Researcher: The surface this nanobody covers combines helix and loop, with acidic side chains set among hydrophobic ones. It belongs to a DUF6894 domain-containing protein from Methylobacterium.

The target sequence is: MRLMARYFFDVHDSQVTTLDEYGAECADRAAVADEALRVLCEIAGDWPQRHLHHGLRVTVRDGSGHIVHAASIQLSAQWLDEDRPATTPSTRTSGIAA

The starting nanobody is: QVQLQESGGGLVQAGGSLRLSCAASGRTSSIPIMGWFRQAPGKEREFVAAVNWNGDSTYYADSVKGRFTISRDNAKNTVFLQMNSLKPEDTAVYYCAGSRVGNSNFDERYFYYWGKGTQVTVSS

The two are predicted to dock like this:
Amino acid sequence: MRLMARYFFDVHDSQVTTLDEYGAECADRAAVADEALRVLCEIAGDWPQRHLHHGLRVTVRDGSGHIVHAASIQLSAQWLDEDRPATTPSTRTSGIAA
Amino acid sequence: QVQLQESGGGLVQAGGSLRLSCAASGRTSSIPIMGWFRQAPGKEREFVAAVNWNGDSTYYADSVKGRFTISRDNAKNTVFLQMNSLKPEDTAVYYCAGSRVGNSNFDERYFYYWGKGTQVTVSS
Repeated sequence: MRLMARYFFDVHDSQVTTLDEYGAECADRAAVADEALRVLCEIAGDWPQRHLHHGLRVTVRDGSGHIVHAASIQLSAQWLDEDRPATTPSTRTSGIAA
Repeated sequence: QVQLQESGGGLVQAGGSLRLSCAASGRTSSIPIMGWFRQAPGKEREFVAAVNWNGDSTYYADSVKGRFTISRDNAKNTVFLQMNSLKPEDTAVYYCAGSRVGNSNFDERYFYYWGKGTQVTVSS
């Protein structure tokens, strides 16, 4: 039988830190890690353009205020065909070689 | 995924009333603070009102105090904005927003979840 404990998932972006005063009940360390990742994915997915090329980080505090876990996500995107030669429109030529 | 959907906007004469609703779906435990911002044409988006998860703490911009009332129904995961004594200057797109912030800083940078907005137009 697992005992639930409350953990606090603070969000850090490029401009502000948002302290979690509500928290979430977690049964074990796996649940804590899963919740941290879920928070990151939810925030990034809500407004991807706001977070593009910026890091998001979650730090997790336990009931004693100790930071016990951290997770992060980084969104990046770029067009690979911006230097395409003038050709027929059948394909796009990437300007970046792997 | 948390989604916020506004409803209840429309056209109303000055002095009239409207009630906005914001239905939250998905993992709503991630948004202990829900509220409203608005953006008039050519202006920056501004805070209107917010309410905490249990409904016992409400916050209002000075420009709407006494006229607007925010409330929250957690059984329906819905936040309401009752807007009375509407003025032409209340004309704006109203956005529902959600935050994990516990301490009251209603700067929009602390709100990570946003609806697409609903238009409110107050005619004179």

Modeller: Residues are numbered sequentially along each chain, not by an antibody scheme. Every structure and outcome here is a computed prediction, untested by experiment. Each variant is compared with the baseline, the best design so far.

Researcher: The binder's Y113, in CDR3, rests against the target's E42, I43 and D46. Give me a call on Y113L: keep, cut, or indifferent?

Modeller: Cut; predicted binding worsens greatly. No reliable bound arrangement emerges. A short, branched leucine may fit poorly against this stretch of helix.

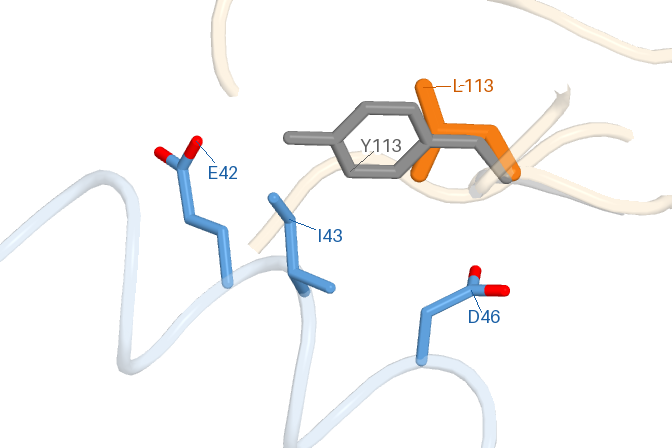
Y113L overlaid on the baseline pose near target E42, I43 and D46, with the old side chain gray, the new one orange and target residues blue. The close-ups each come from a single predicted structure, whose polar contacts are dashed; the text counts only contacts that most of the models share.

Researcher: Its neighbour Y112 touches target V11, D13, I43, R50 and H51, and hydrogen-bonds to D13. How would you characterise the impact of Y112F on the bound state?

Modeller: It is predicted to be destabilised. Phenylalanine keeps V11, I43 and H51 and reaches T18, but loses D13 and R50. Although binder R100 gains a hydrogen bond to the target's F9 backbone, the missing hydroxyl probably matters more.

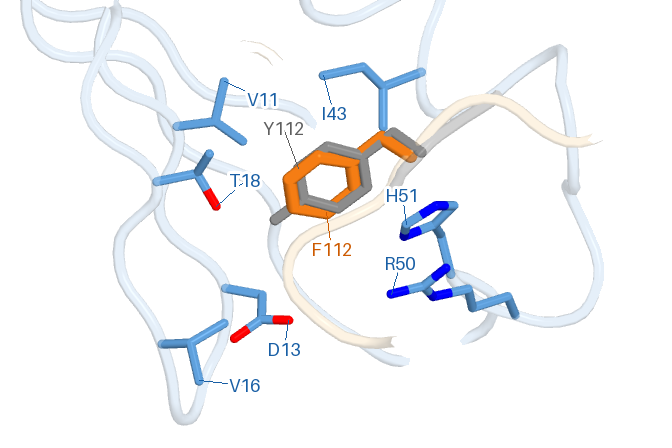
Y112F among target V11, D13, T18, I43, R50 and H51.

Researcher: In CDR1, R27 forms salt bridges with target E35 and E42, and also lies against the positively charged R38. Does the nanobody bind better with R27E?

Modeller: No, far worse in the prediction, with no dependable pose. Reversing the charge would put an acid beside two glutamates, which likely outweighs any attraction to R38.

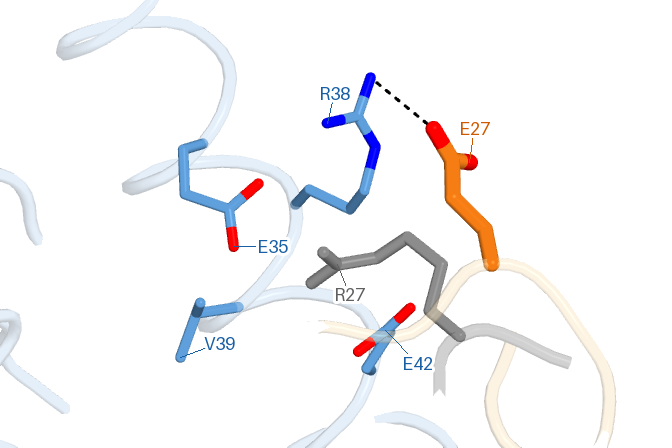
R27E beside target E35, R38, V39 and E42.

Researcher: R100, in CDR3, pairs with the target's D20 and leans on V39. Can R100S be regarded as beneficial for engagement?

Modeller: No, it is predicted to be highly detrimental, and the binder cannot be placed with confidence. Serine has neither the charge for that salt bridge nor, presumably, the reach for V39.

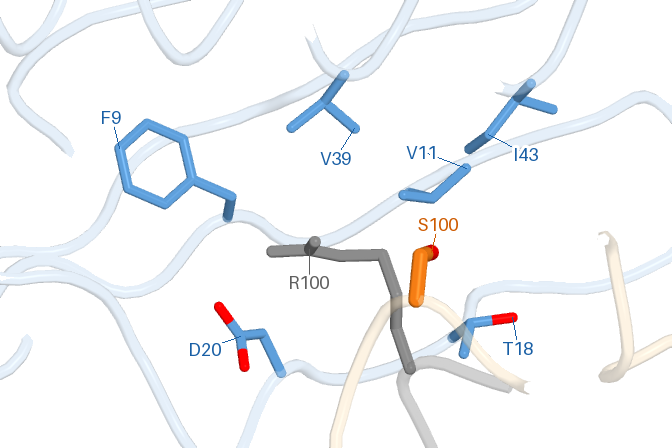
R100S overlaid on the baseline pose near target D20 and V39.

Researcher: Return to R27 and its salt bridges to target E35 and E42. Hypothetically, would R27P make binding worse or better?

Modeller: Much worse, by prediction, and the pose is uncertain. Proline adds no repelling charge, so losing arginine's attraction may be enough, though proline could also distort the loop.

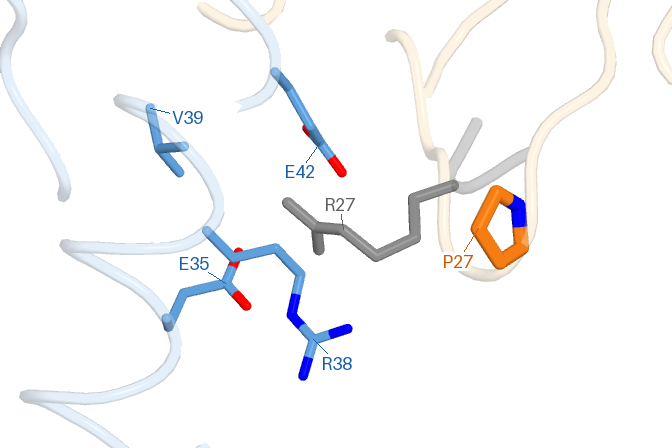
R27P overlaid on the baseline pose near target E35, R38 and E42.

Researcher: Methionine offers another long side chain where R100 meets target D20 and V39. Relative to the baseline, is R100M tighter or looser?

Modeller: Far looser, as modelled, with no trustworthy complex. Methionine could supply a hydrophobic contact but cannot pair with D20, suggesting that length alone is insufficient.

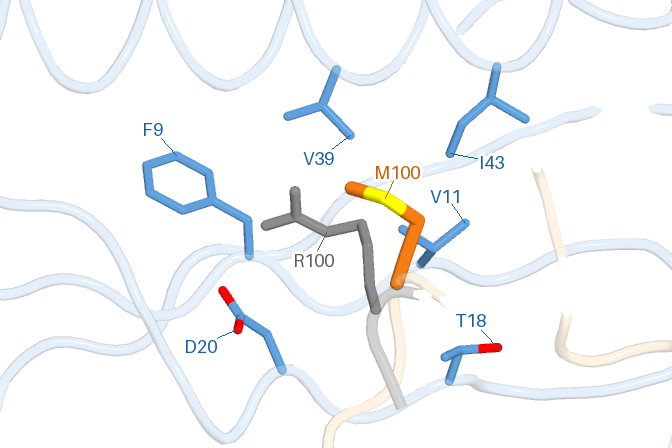
R100M overlaid on the baseline pose near target D20 and V39.

Researcher: What is your call on R100Y, which offers that same D20 and V39 site a ring and a hydroxyl?

Modeller: Cut; computed binding drops sharply and no convincing pose appears. Like serine and methionine, tyrosine is uncharged, which points to the salt bridge as the common loss.

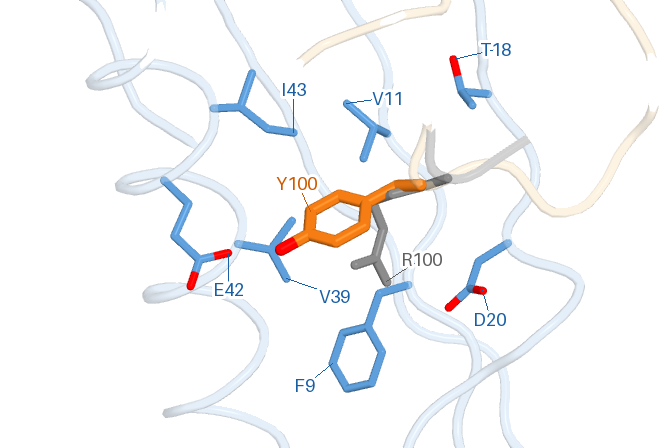
R100Y overlaid on the baseline pose near target D20, V39 and I43.

Researcher: S29, in CDR1, has no consistent contact with the target. What does S29N do to the bound state?

Modeller: Its predicted stability is essentially unaltered. Asparagine only grazes target Y22, probably too lightly to matter. The baseline keeps serine.

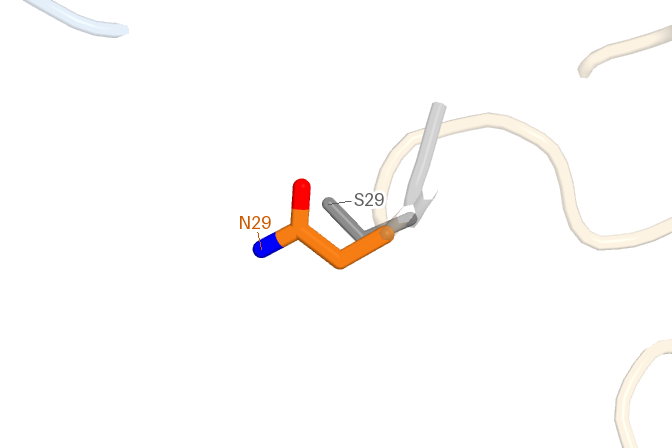
S29N, with no target residue close enough to be drawn.

Researcher: S99, in CDR3, just brushes the target's T18. Does the nanobody bind better with S99K?

Modeller: No, predicted binding is far worse, and no credible pose is found. Lysine may be too large here, even on an acidic surface. A light contact need not mean spare room.

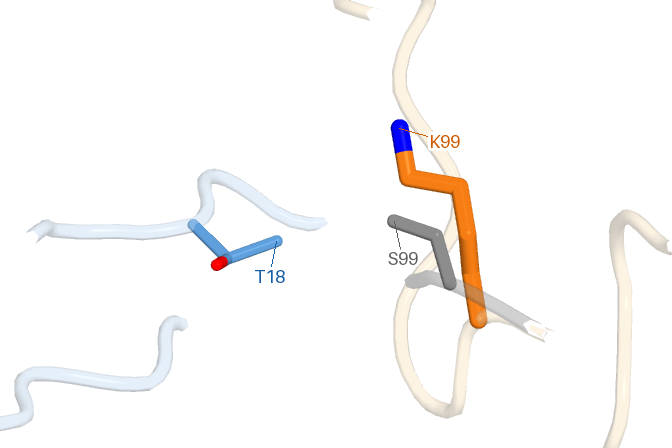
S99K beside target T18.

Researcher: V101, also in CDR3, sits against target T18. Can V101N be regarded as beneficial?

Modeller: Yes, it is predicted to help, and it joins the baseline. Asparagine still rests on T18, so the contacts don't explain the gain. A polar side chain may simply suit this loop surface better.

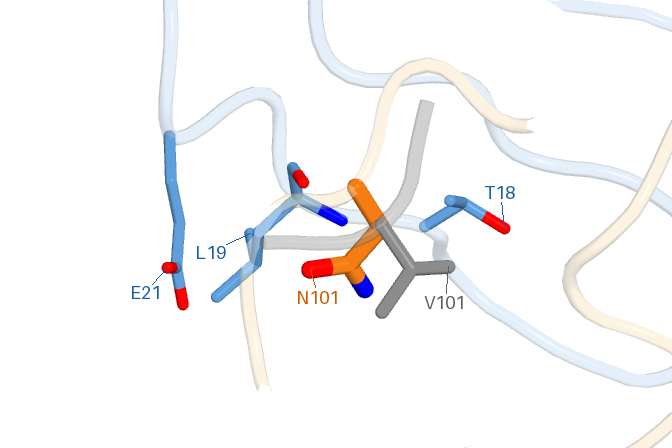
V101N near target T18, L19 and E21.

Researcher: With N101 in place, would R100Y, replacing the arginine that meets target D20 and V39, make binding worse or better?

Modeller: Far worse again in the prediction, with no settled pose. The neighbouring asparagine apparently cannot compensate for the lost salt bridge.

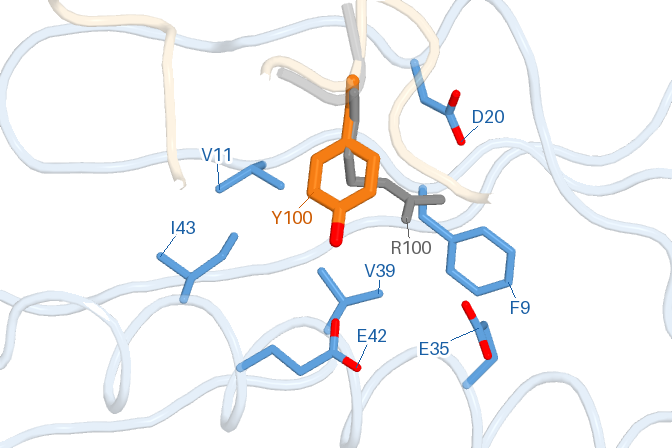
R100Y overlaid on the baseline pose near target D20, E35, V39 and E42.

Researcher: The binder's Y110, in CDR3, lies across target V16, T17 and T18. Is the Y110S variant tighter or looser?

Modeller: Looser, as computed. Serine touches only T18, and binder R27 also stops packing against target E42. Removing the ring probably leaves too much of this loop uncovered.

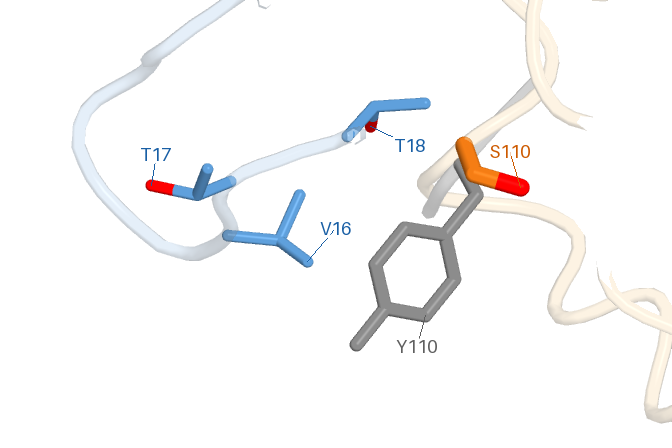
Y110S beside target V16, T17 and T18.

Researcher: And Y110H, replacing the same tyrosine over target V16, T17 and T18: keep, cut, or indifferent?

Modeller: Keep; predicted binding improves, so H110 joins N101 in the baseline. Histidine covers V16 and T18 and hydrogen-bonds to T18, as binder Y112 now does too. A smaller, polar ring seems to retain the packing that serine loses while engaging the threonine.

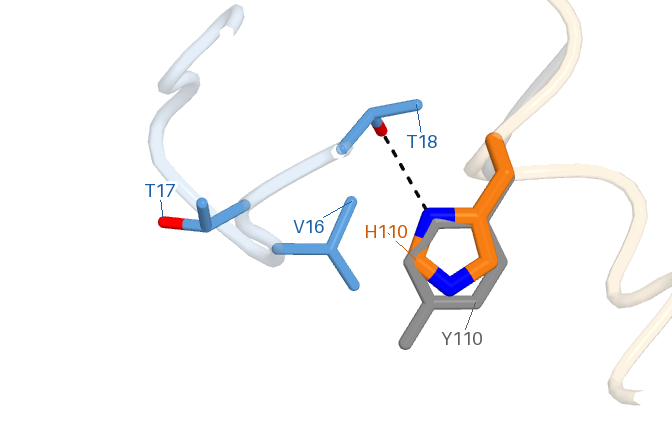
Y110H beside target V16, T17 and T18.

Researcher: In this baseline, Y113 hydrogen-bonds to target E42 and contacts E42, I43 and D46. How does Y113M affect the bound state?

Modeller: Predicted stability is about unchanged, so tyrosine stays. Methionine touches all three residues without the hydrogen bond. Binder N103 gains packing and a hydrogen bond with target E21, while the bonds from binder S30 to E42 and Y112 to T18 disappear. A flexible chain may fit where branched leucine does not, though the two have different baselines.

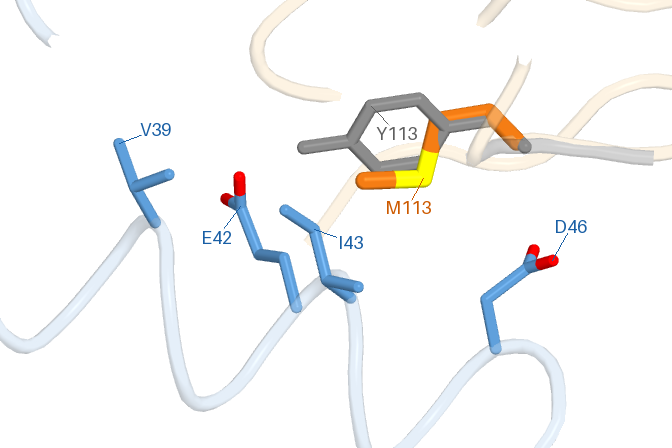
Y113M near target V39, E42, I43 and D46.

Researcher: F111, in CDR3, makes a backbone hydrogen bond to the target's R50. Does the nanobody bind better with F111W?

Modeller: Yes, better by prediction, and W111 is carried forward. The backbone bond persists, binder H110 gains a hydrogen bond to the target's T17 backbone, and Y113 loses contact with target D46. Tryptophan adds no contact of its own, so it may act by adjusting the loop's shape.

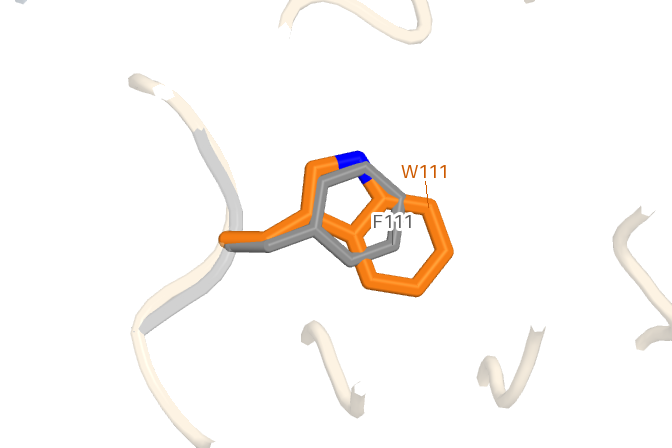
F111W, with no target residue near enough to be drawn.

Researcher: G102, in CDR3, only skims target E21 and Y22. Is G102S beneficial for engagement?

Modeller: No, it is predicted to be inconsequential, and glycine stays. Serine hydrogen-bonds to E21, but such a bond may merely replace one made with water.

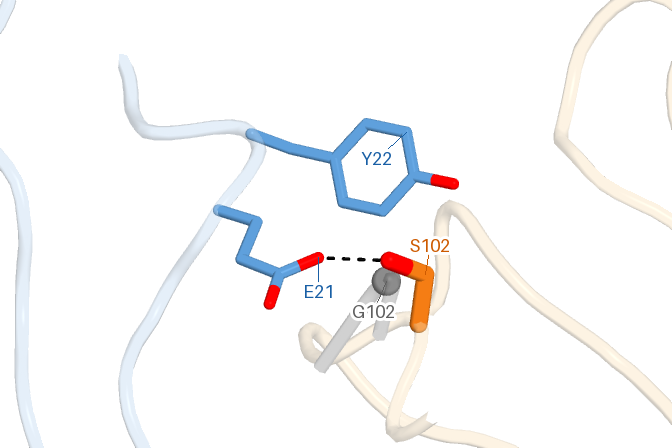
G102S beside target E21 and Y22.

Researcher: Y112 now hydrogen-bonds to target D13 and T18 and also contacts V11, I43, R50 and H51. Hypothetically, would Y112L make binding worse or better?

Modeller: Much worse, the predictions say. Leucine touches only V11, T18 and I43 and makes neither hydrogen bond. Binder S30 and Y113 lose their bonds to target E42, and H110 its bond to T17. New contacts from binder V2, R45 and G102 do not make up for this. Taken with the milder loss for phenylalanine, it suggests that both ring and hydroxyl count.

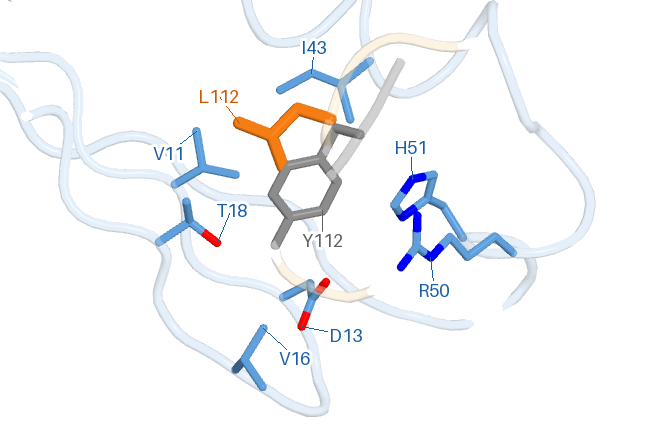
Y112L among target V11, D13, T18, I43, R50 and H51.

Researcher: Which design comes out best overall?

Modeller: The one combining V101N, Y110H and F111W. It is predicted to bind far better than the start, with a confidently modelled interface.

Its sequence is: QVQLQESGGGLVQAGGSLRLSCAASGRTSSIPIMGWFRQAPGKEREFVAAVNWNGDSTYYADSVKGRFTISRDNAKNTVFLQMNSLKPEDTAVYYCAGSRNGNSNFDERHWYYWGKGTQVTVSS

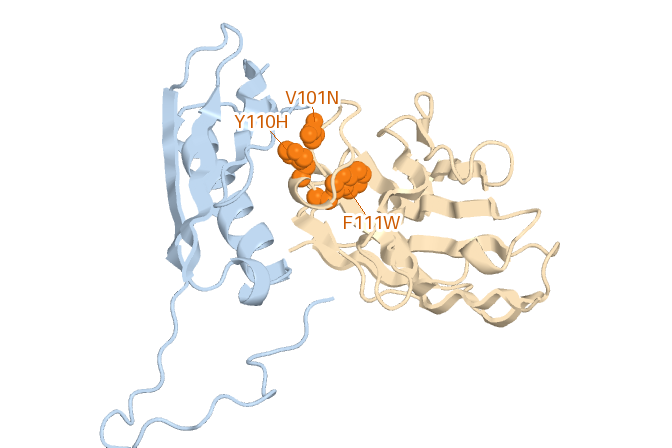
The whole final complex, with the target pale blue, the binder pale orange and the side chains that differ from the start as orange spheres.

Researcher: What does this target want from a binder?

Modeller: The predictions favour two arginines facing acidic residues: binder R27 against target E35 and E42, and R100 against D20. They also favour tyrosine at binder position 112, its ring among target V11, I43, R50 and H51 and its hydroxyl available to D13 and T18. Position 113 accepts tyrosine or methionine against the helix bearing E42 and I43.

Along the target loop from V16 to T18, the preferred binder residues are a polar ring, histidine, at 110 and asparagine at 101. Tryptophan is favoured at 111, probably indirectly.

The predictions argue against removing either arginine, placing lysine at 99, shrinking 110 to serine, taking the hydroxyl from 112, or putting leucine at 112 or 113. The small polar mutations at 29 and 102 bring no expected gain.